# Fitting a nanobody to a CheW-like domain

The starting design is a 118-residue nanobody modelled against a CheW-like domain-containing protein from Chloroflexota.

Target: MLLISMGGEAYALPSSSVREVIRYREFTPVPGAPPILPGILSQRGLILPIVNAYPLLGLAAPPVSRATRLVIIAHRDVDLALLVEAVHDLAAIDLDTIEPLPVALDPARARFLRGLVHTGEQLIPLLDLDELIASVRA

Starting nanobody: QVQLQESGGGLVQPGGSLRLSCIASGRTDGIDSMGWFRQVPGKERTFVSGIIFWLDITYYVNSVKGRFTISRDRAKNTVYLQMNSLKPEDTAVYYCAAQRGREYRAYWGQGTQVTVSS

Computed backbone of the complex, before any changes:
């Protein structure tokens, strides 16, 4: 699993879906696109949508910083660049034990989480890439 | 392996029009984006316009917006760039690029020269 930060909170991504982590670069904005699709990453002949998941998770996007990253994700035969606040580490995670989300969690945010996974003694929400991609297609 | 073949370049006067075509062949299943880049001698290739197939979104760099239109023919694996109101600063070699999903690499054509000159 790849550990990332969004809105000052930690999230996990399946590392099998991660192709590359790159520093934030100026991207080409998509006029009239929804806030979740702010632009296109266009480099080395690649043309990838940049996905801003902050509104989907009910989070305020922080200002761009030196820690800001684009995580290149390949999942379900599509490629995208996920905008994140920071990338931390690869963690070994027991995929047999995905724990349920807290009952009080906002249902809108919970939709984009598969559950909680352990990293050491902490529980970290696991992002649901299927739901993320489905929301972007809508 | 994906092969890309551009056509439609040429010499045109300022204010004129050209239509570029890019035909994809080979392993075209799973192409999830195609687009156009251009290069002026001594400079890097820069993005012009693209289509992200899985989102059905088109995009243009600001300098060509309103003048260039990108489109595709799904049945022919072909992308077009209609270039209207051409200016001398549009003079460049235009390259088609394509990406197959999960490969995270670009396929390039050979390029087609566009020259806008009096």
């Amino acid at each position: 699993m790849l550990l990332i930060s969004m809105g000052g909170e930690a999230y996990a991504l399946p590392s099998s879906s991660v192709r590359e982590v790159i520093r934030y670069r100026e991207f080409t904005p998509v006029p009239g696109a929804p806030p979740i699709l702010p632009g296109i990453l266009s480099q080395r002949g690649l043309i990838l949508p940049i996905v801003n998941a902050y509104p989907l998770l009910g989070l305020a996007a922080p200002p761009v910083s030196r820690a800001t990253r684009l995580v290149i994700i390949a999942h379900r035969d599509v490629d995208l660049a996920l905008l994140v606040e920071a990338v931390h580490d690869l963690a070994a995670i027991d995929l047999d034990t995905i724990e349920p989300l807290p009952v009080a969690l906002d249902p809108a945010r919970a939709r984009f989480l598969r559950g909680l996974v352990h990293t050491g003694e902490q529980l970290i929400p696991l992002l649901d890439l299927d739901e993320l991609i489905a929301s972007v297609r809508a | 392996q994906v092969q890309l073949q551009e056509s439609g370049g040429g010499l045109v006067q300022p204010g004129g029009s050209l239509r570029l075509s890019c035909i994809a062949s080979g392993r075209t299943d799973g192409i999830d984006s195609m687009g156009w880049f251009r290069q002026v001698p001594g400079k890097e290739r820069t993005f012009v316009s693209g289509i992200i197939f899985w989102l059905d979104i088109t995009y243009y760099v600001n300098s060509v917006k309103g003048r260039f239109t990108i489109s595709r023919d799904r049945a022919k694996n072909t992308v077009y760039l209609q270039m209207n109101s051409l200016k001398p600063e549009d003079t460049a070699v235009y390259y088609c690029a394509a990406q197959r999903g999960r490969e995270y690499r670009a396929y390039w054509g050979q390029g087609t020269q566009v020259t806008v000159s009096s």

Numbering is sequential, without an antibody scheme, and residues belong to the nanobody unless marked as the target's. In CDR2, I52, W54 and L55 cover a hydrophobic patch around target P49 and V136. Framework F37 and F47 rest on target I47. In CDR3, Q99 hydrogen-bonds to target D79, and Y104 to target E20 and R44.

Every structure and outcome here is computed, with nothing measured in a lab. Each candidate adds swaps to the working design, the best so far, and only improvements carry forward.

## Around target I47 and D79

Do G35I and Y59L strengthen binding?

Result: No, predicted binding gets weaker. G35 grazes target I47, while Y59 lies against target T28, P29, V30 and I40. The candidate cannot be placed reliably, so crowding at position 35 is only a possible cause.

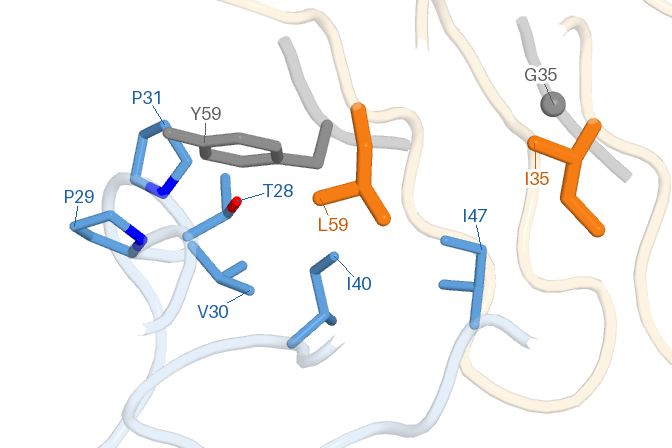
Y59L and G35I (old side chains gray, new orange) near target T28, I40 and I47 (blue). These views use one predicted model apiece and draw its polar contacts as dashes; the text counts only contacts that most of the models share.

Would you keep or drop the candidate with D32K and Q99I?

Result: Drop it; predicted binding suffers badly. No dependable pose emerges. Lysine removes a negative charge near target D79, but isoleucine's side chain cannot replace Q99's hydrogen bonds to target D79 and the I47 backbone, which may matter more.

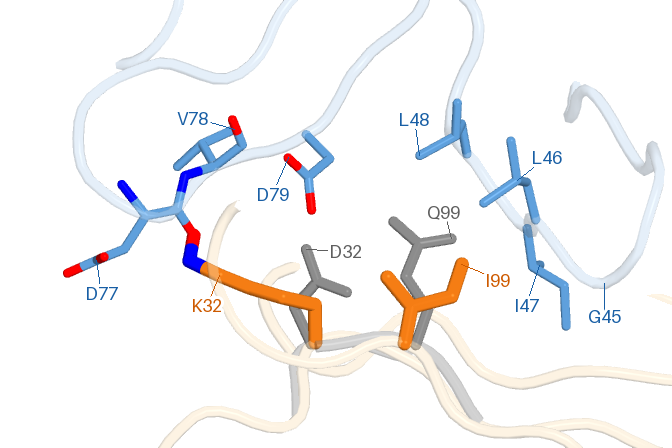
Q99I and D32K beside target I47 and D79.

What consequence do L55I, R102S and R105E have for binding?

Result: Essentially none is predicted. I55 keeps leucine's contacts, and position 105 still only brushes target L46. S102 removes a positive charge near target R19 but loses contact with target D77, effects that may cancel.

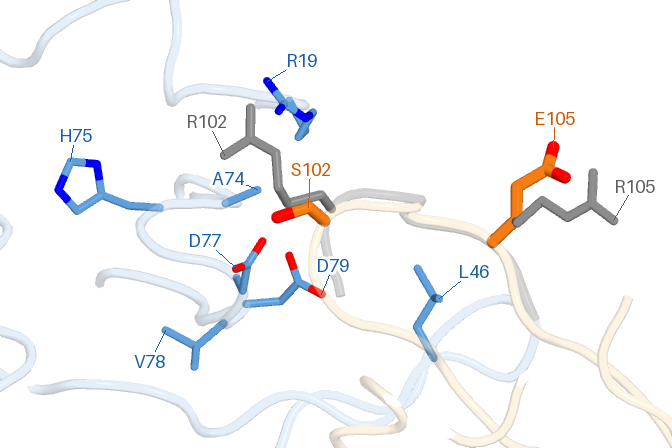
R102S and R105E near target R19, L46 and D77.

## The hydrophobic patch and the CDR3 flank

Gain, loss or no change from W54Y and A97V?

Result: A large predicted loss, with no trustworthy pose. W54 spans target P49, V78, L80, V136 and R137, a surface that tyrosine's smaller ring may cover poorly. Valine could also crowd target G45.

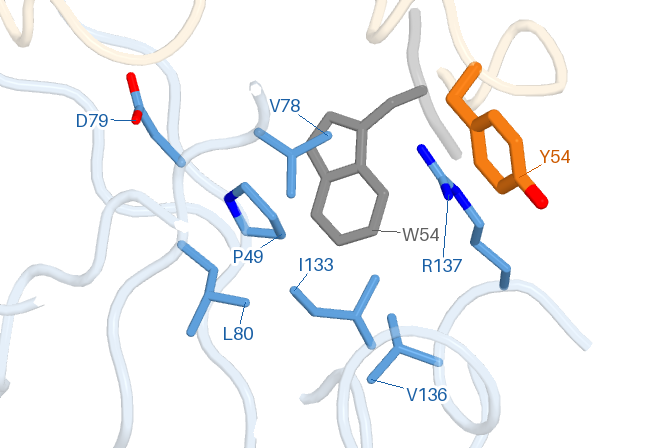
W54Y, overlaid on the earlier pose, among target P49, L80 and V136.

Are I52S and Y104R likely to make the nanobody stickier?

Result: No, it is predicted to be far less sticky. Its placement is uncertain, but serine would offer less hydrophobic surface to target I47, L48 and P49, and arginine would bring positive charge toward target R19.

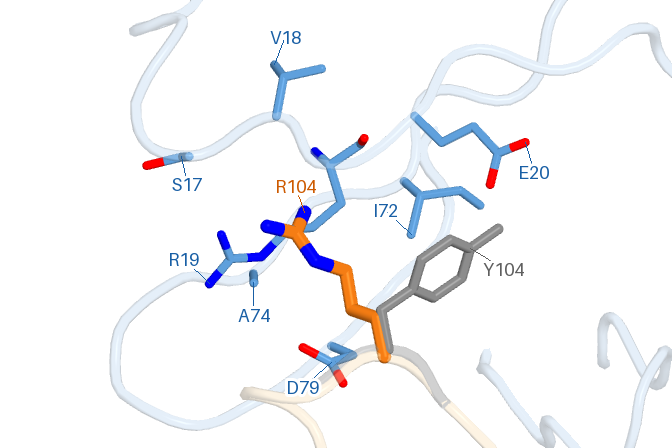
Y104R, overlaid on the earlier pose, near target R19 and E20.

Do L55I, A97Y and Y104V strengthen binding?

Result: No, predicted binding gets much weaker, and the pose is unresolved. L55I appears in an earlier neutral candidate, so suspicion falls on tyrosine's bulk beside target G45 or the loss of Y104's contacts.

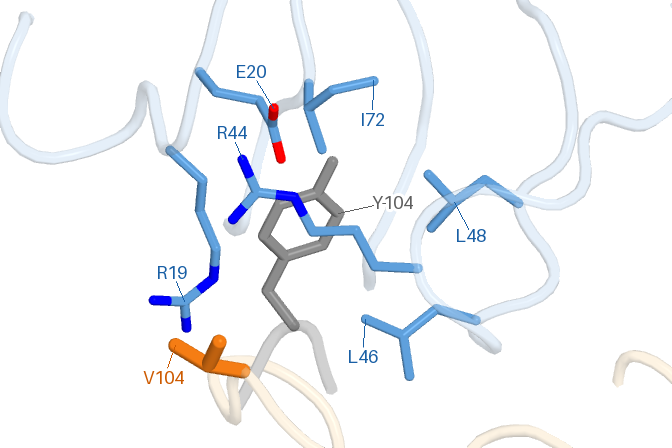
Y104V near target R19, E20 and L46.

## The central strand and the T28 loop

Would you keep or drop S33L with G50M?

Result: Drop it; predicted binding suffers greatly. S33 hydrogen-bonds to the backbone of target I47, which G50 also skims. Larger side chains may not fit here, though there is no reliable pose to check.

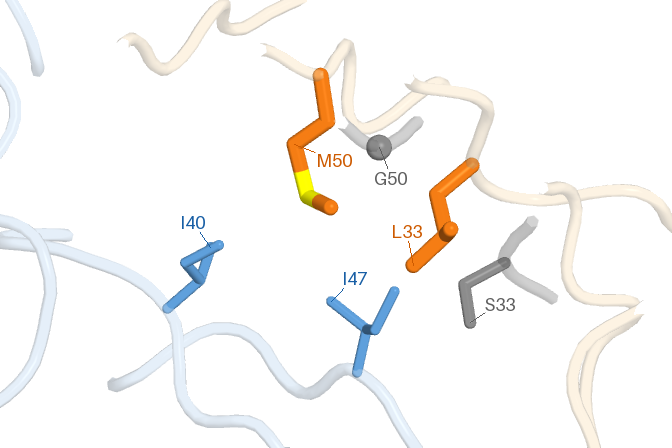
G50M and S33L beside target I40 and I47.

What do Q99N and R102S do to binding?

Result: Predicted binding becomes stronger, and both swaps join the working design. The shorter N99 still reaches target L46 and the I47 backbone, but loses the bond to target D79. S102 keeps its backbone bond to that aspartate while removing charge near target R19, and Y59 gains a hydrogen bond to target T28. Either swap could be responsible.

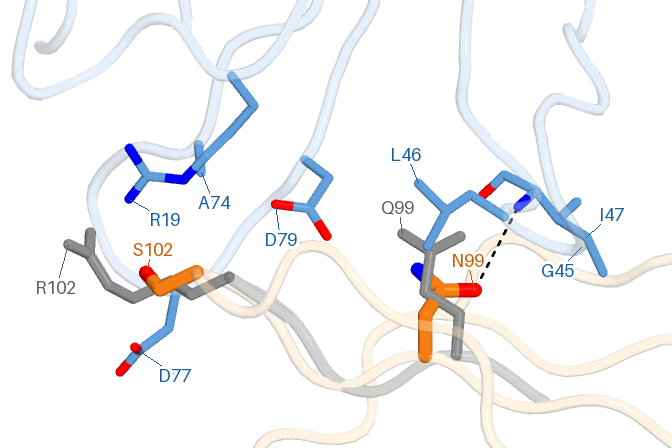
R102S and Q99N near target R19, I47 and D79.

Gain, loss or no change from L55I and Y59P?

Result: A predicted gain, so both carry forward. I55 touches target L37, P49 and V136, as leucine does. P59 keeps target I40, now also touched by F47, but gives up the hydrogen bonds to target T28. These contacts do not readily explain the improvement.

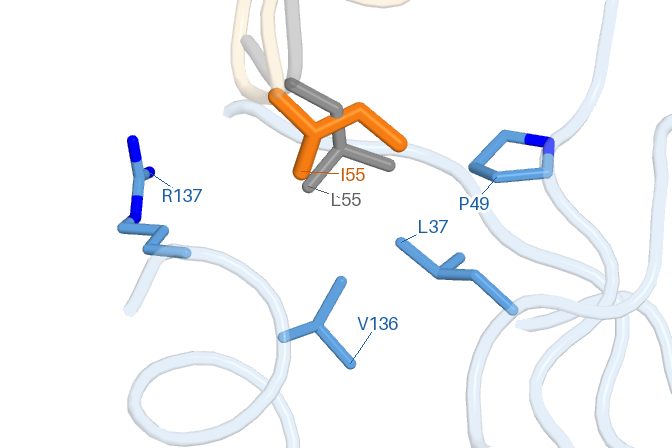
L55I against target L37, P49 and V136.

Are D29F and P59Y likely to make the nanobody stickier?

Result: No, it is expected to be less sticky. Tyrosine regains a hydrogen bond to target T28, while position 29 makes no lasting contact either way. Restoring a hydrogen bond does not guarantee a better design.

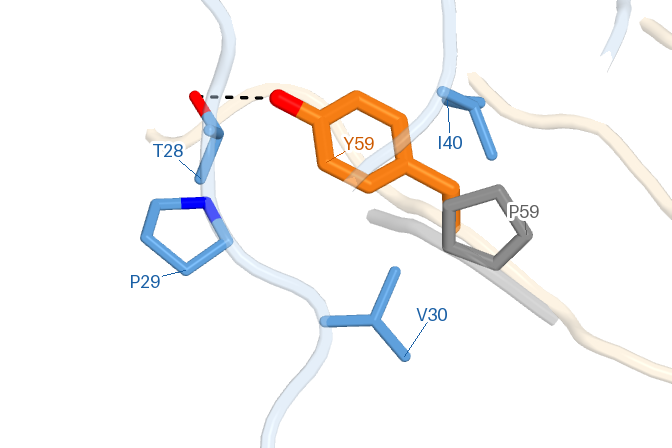
P59Y beside target T28 and I40.

## CDR3 against target E20 and L46

Do A97P, S102Y and Y104K strengthen binding?

Result: No, modelled binding gets weaker. P97 meets target G45, and Y102 takes over Y104's contacts with target E20, L46 and I72, leaving K104 scarcely engaged. Proline may strain the loop, or lysine may be unwelcome near target R19.

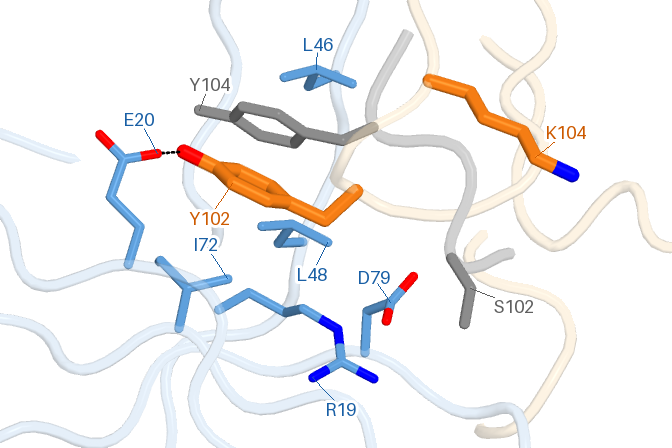
S102Y and Y104K near target E20 and L46, with the old nanobody overlaid on the new pose.

Would you keep or drop the combination of P59K, N99D and Y104W?

Result: Drop it; predicted binding falls sharply. W104 preserves tyrosine's contacts, and K59 adds hydrogen bonds to the backbone of target T28 and P29. The likeliest culprit is D99, which replaces a hydrogen bond to target D79 with neighboring negative charges.

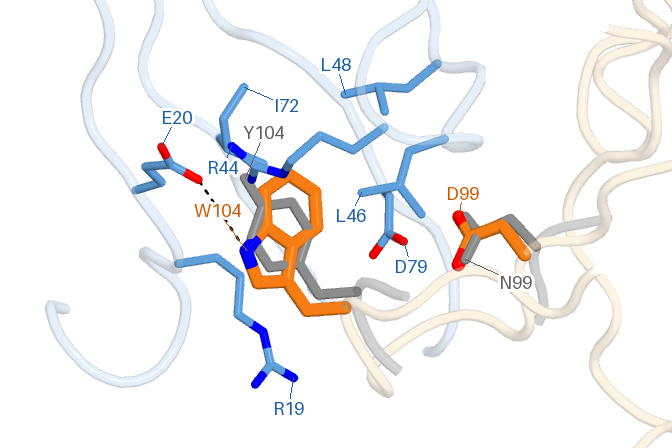
Y104W and N99D near target E20, L46 and D79.

What consequence do S33L and N99M have for binding?

Result: Predicted binding becomes much weaker, with no convincing pose. Methionine cannot reproduce asparagine's hydrogen bond to target D79, and leucine may again crowd target I47.

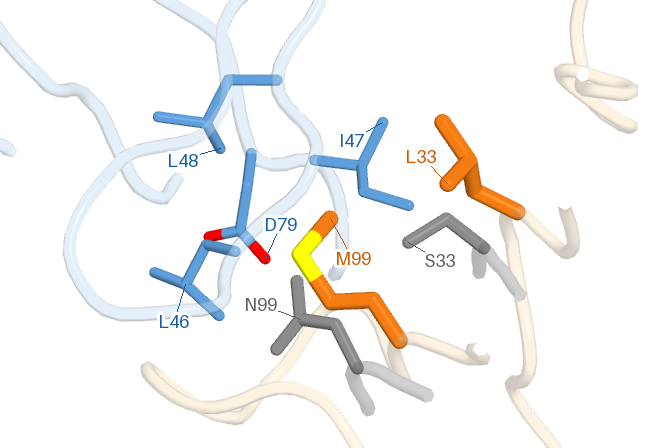
N99M and S33L beside target I47 and D79.

## CDR1 and the interface rim

Gain, loss or no change from D32G and P59V?

Result: No real predicted change, so the working design stands. Glycine removes the charge near target D79 but makes no lasting contact itself. Valine touches target T28 as well as I40. These apparently helpful changes leave the flat outcome unexplained.

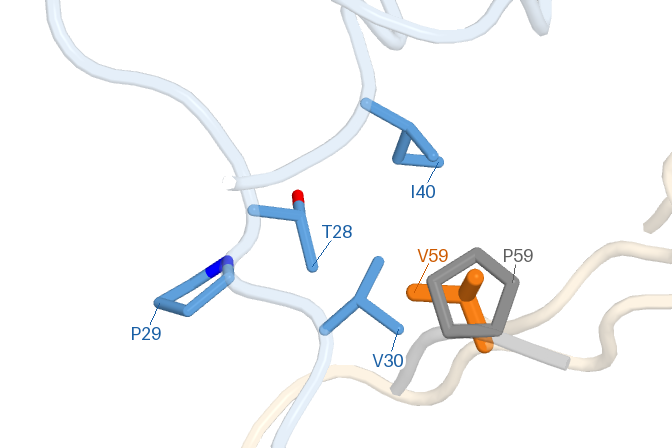
P59V beside target T28 and I40.

Are D32S, S33A and I57S likely to make the nanobody stickier?

Result: Yes, it is predicted to be much stickier, and all three carry forward. S32 trades repulsion for a hydrogen bond with target D79. A33 nestles against target I47, while S57 loses only marginal contacts. W54 and N99 also gain bonds to the target backbone, although S102 loses its bond to target D79. Better-matched CDR1 chemistry is a plausible cause, but no swap is isolated.

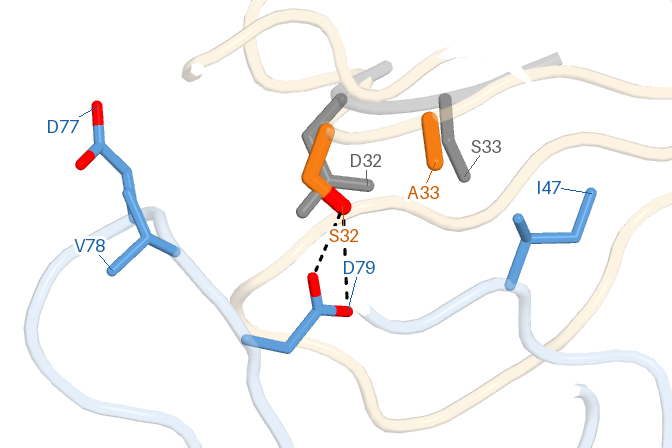
D32S and S33A beside target I47 and D79.

Do F53I and Y104N strengthen binding?

Result: Yes, predicted binding strengthens, and both enter the working design. The contacts do not say why. Neither residue at 53 steadily touches the target, and N104 keeps target R19 while losing target E20 and L46.

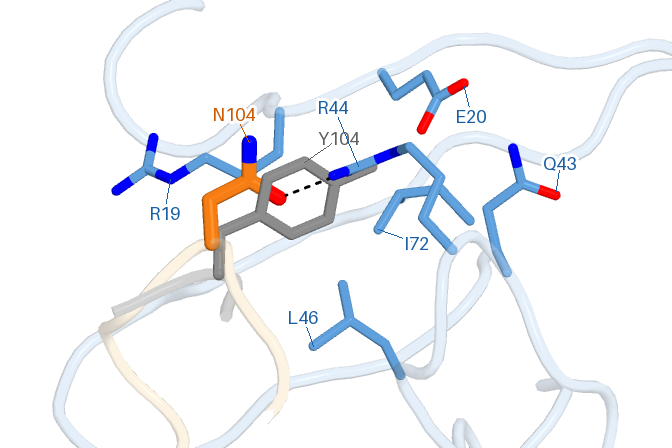
Y104N near target R19, E20 and L46.

## The neighbors of target D79

Would you keep or drop S32H with A97W?

Result: Drop it; predicted binding suffers severely, and the candidate cannot be placed with confidence. Histidine may disrupt serine's bond to target D79, and tryptophan may be too large beside target G45 and I47.

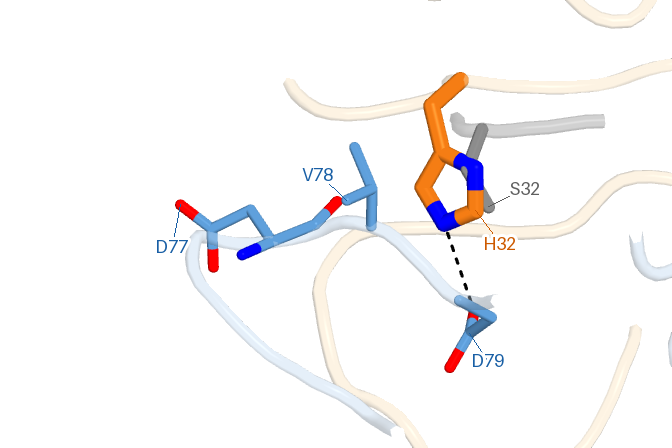
S32H near target D77, V78 and D79.

What do P59H and N99K do to binding?

Result: Predicted binding becomes much weaker. K99 forms a salt bridge with target D79 but loses the bond to the target I47 backbone, while position 59 shifts from target V30 to I40. CDR2 also loses contacts with target L37, I133 and R137, suggesting that the new side chains disturb the wider fit.

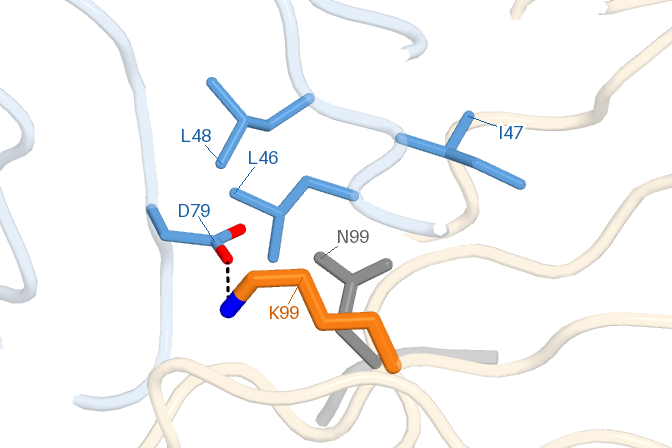
N99K among target L46, I47, L48 and D79.

## What this target wants

The best design carries D32S, S33A, F53I, L55I, I57S, Y59P, Q99N, R102S and Y104N. It has a confidently modelled interface and is predicted to bind far better than the start.

Final nanobody: QVQLQESGGGLVQPGGSLRLSCIASGRTDGISAMGWFRQVPGKERTFVSGIIIWIDSTPYVNSVKGRFTISRDRAKNTVYLQMNSLKPEDTAVYYCAANRGSENRAYWGQGTQVTVSS

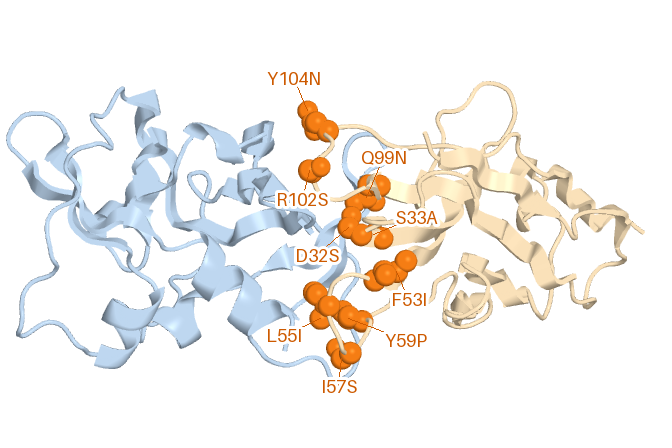
The final complex, with the target pale blue, the nanobody pale orange and changed side chains as orange spheres.

The predictions favor a hydrophobic core: tryptophan at 54 and aliphatic side chains at 52 and 55 around target P49, with F37, F47 and a small residue at 33 against target I47. Beside it, they favor short, neutral hydrogen-bonding groups, with S32 and N99 meeting target D79, and N99 also holding the target I47 backbone. Positions 59 and 104 can do without aromatic rings, and 102 without a charge.

Because swaps always arrive in groups, the warnings are inferences. The predictions disfavor candidates with leucine at 33, anything larger than alanine at 97, a positive charge at 104, or a charged or hydrophobic side chain at 99.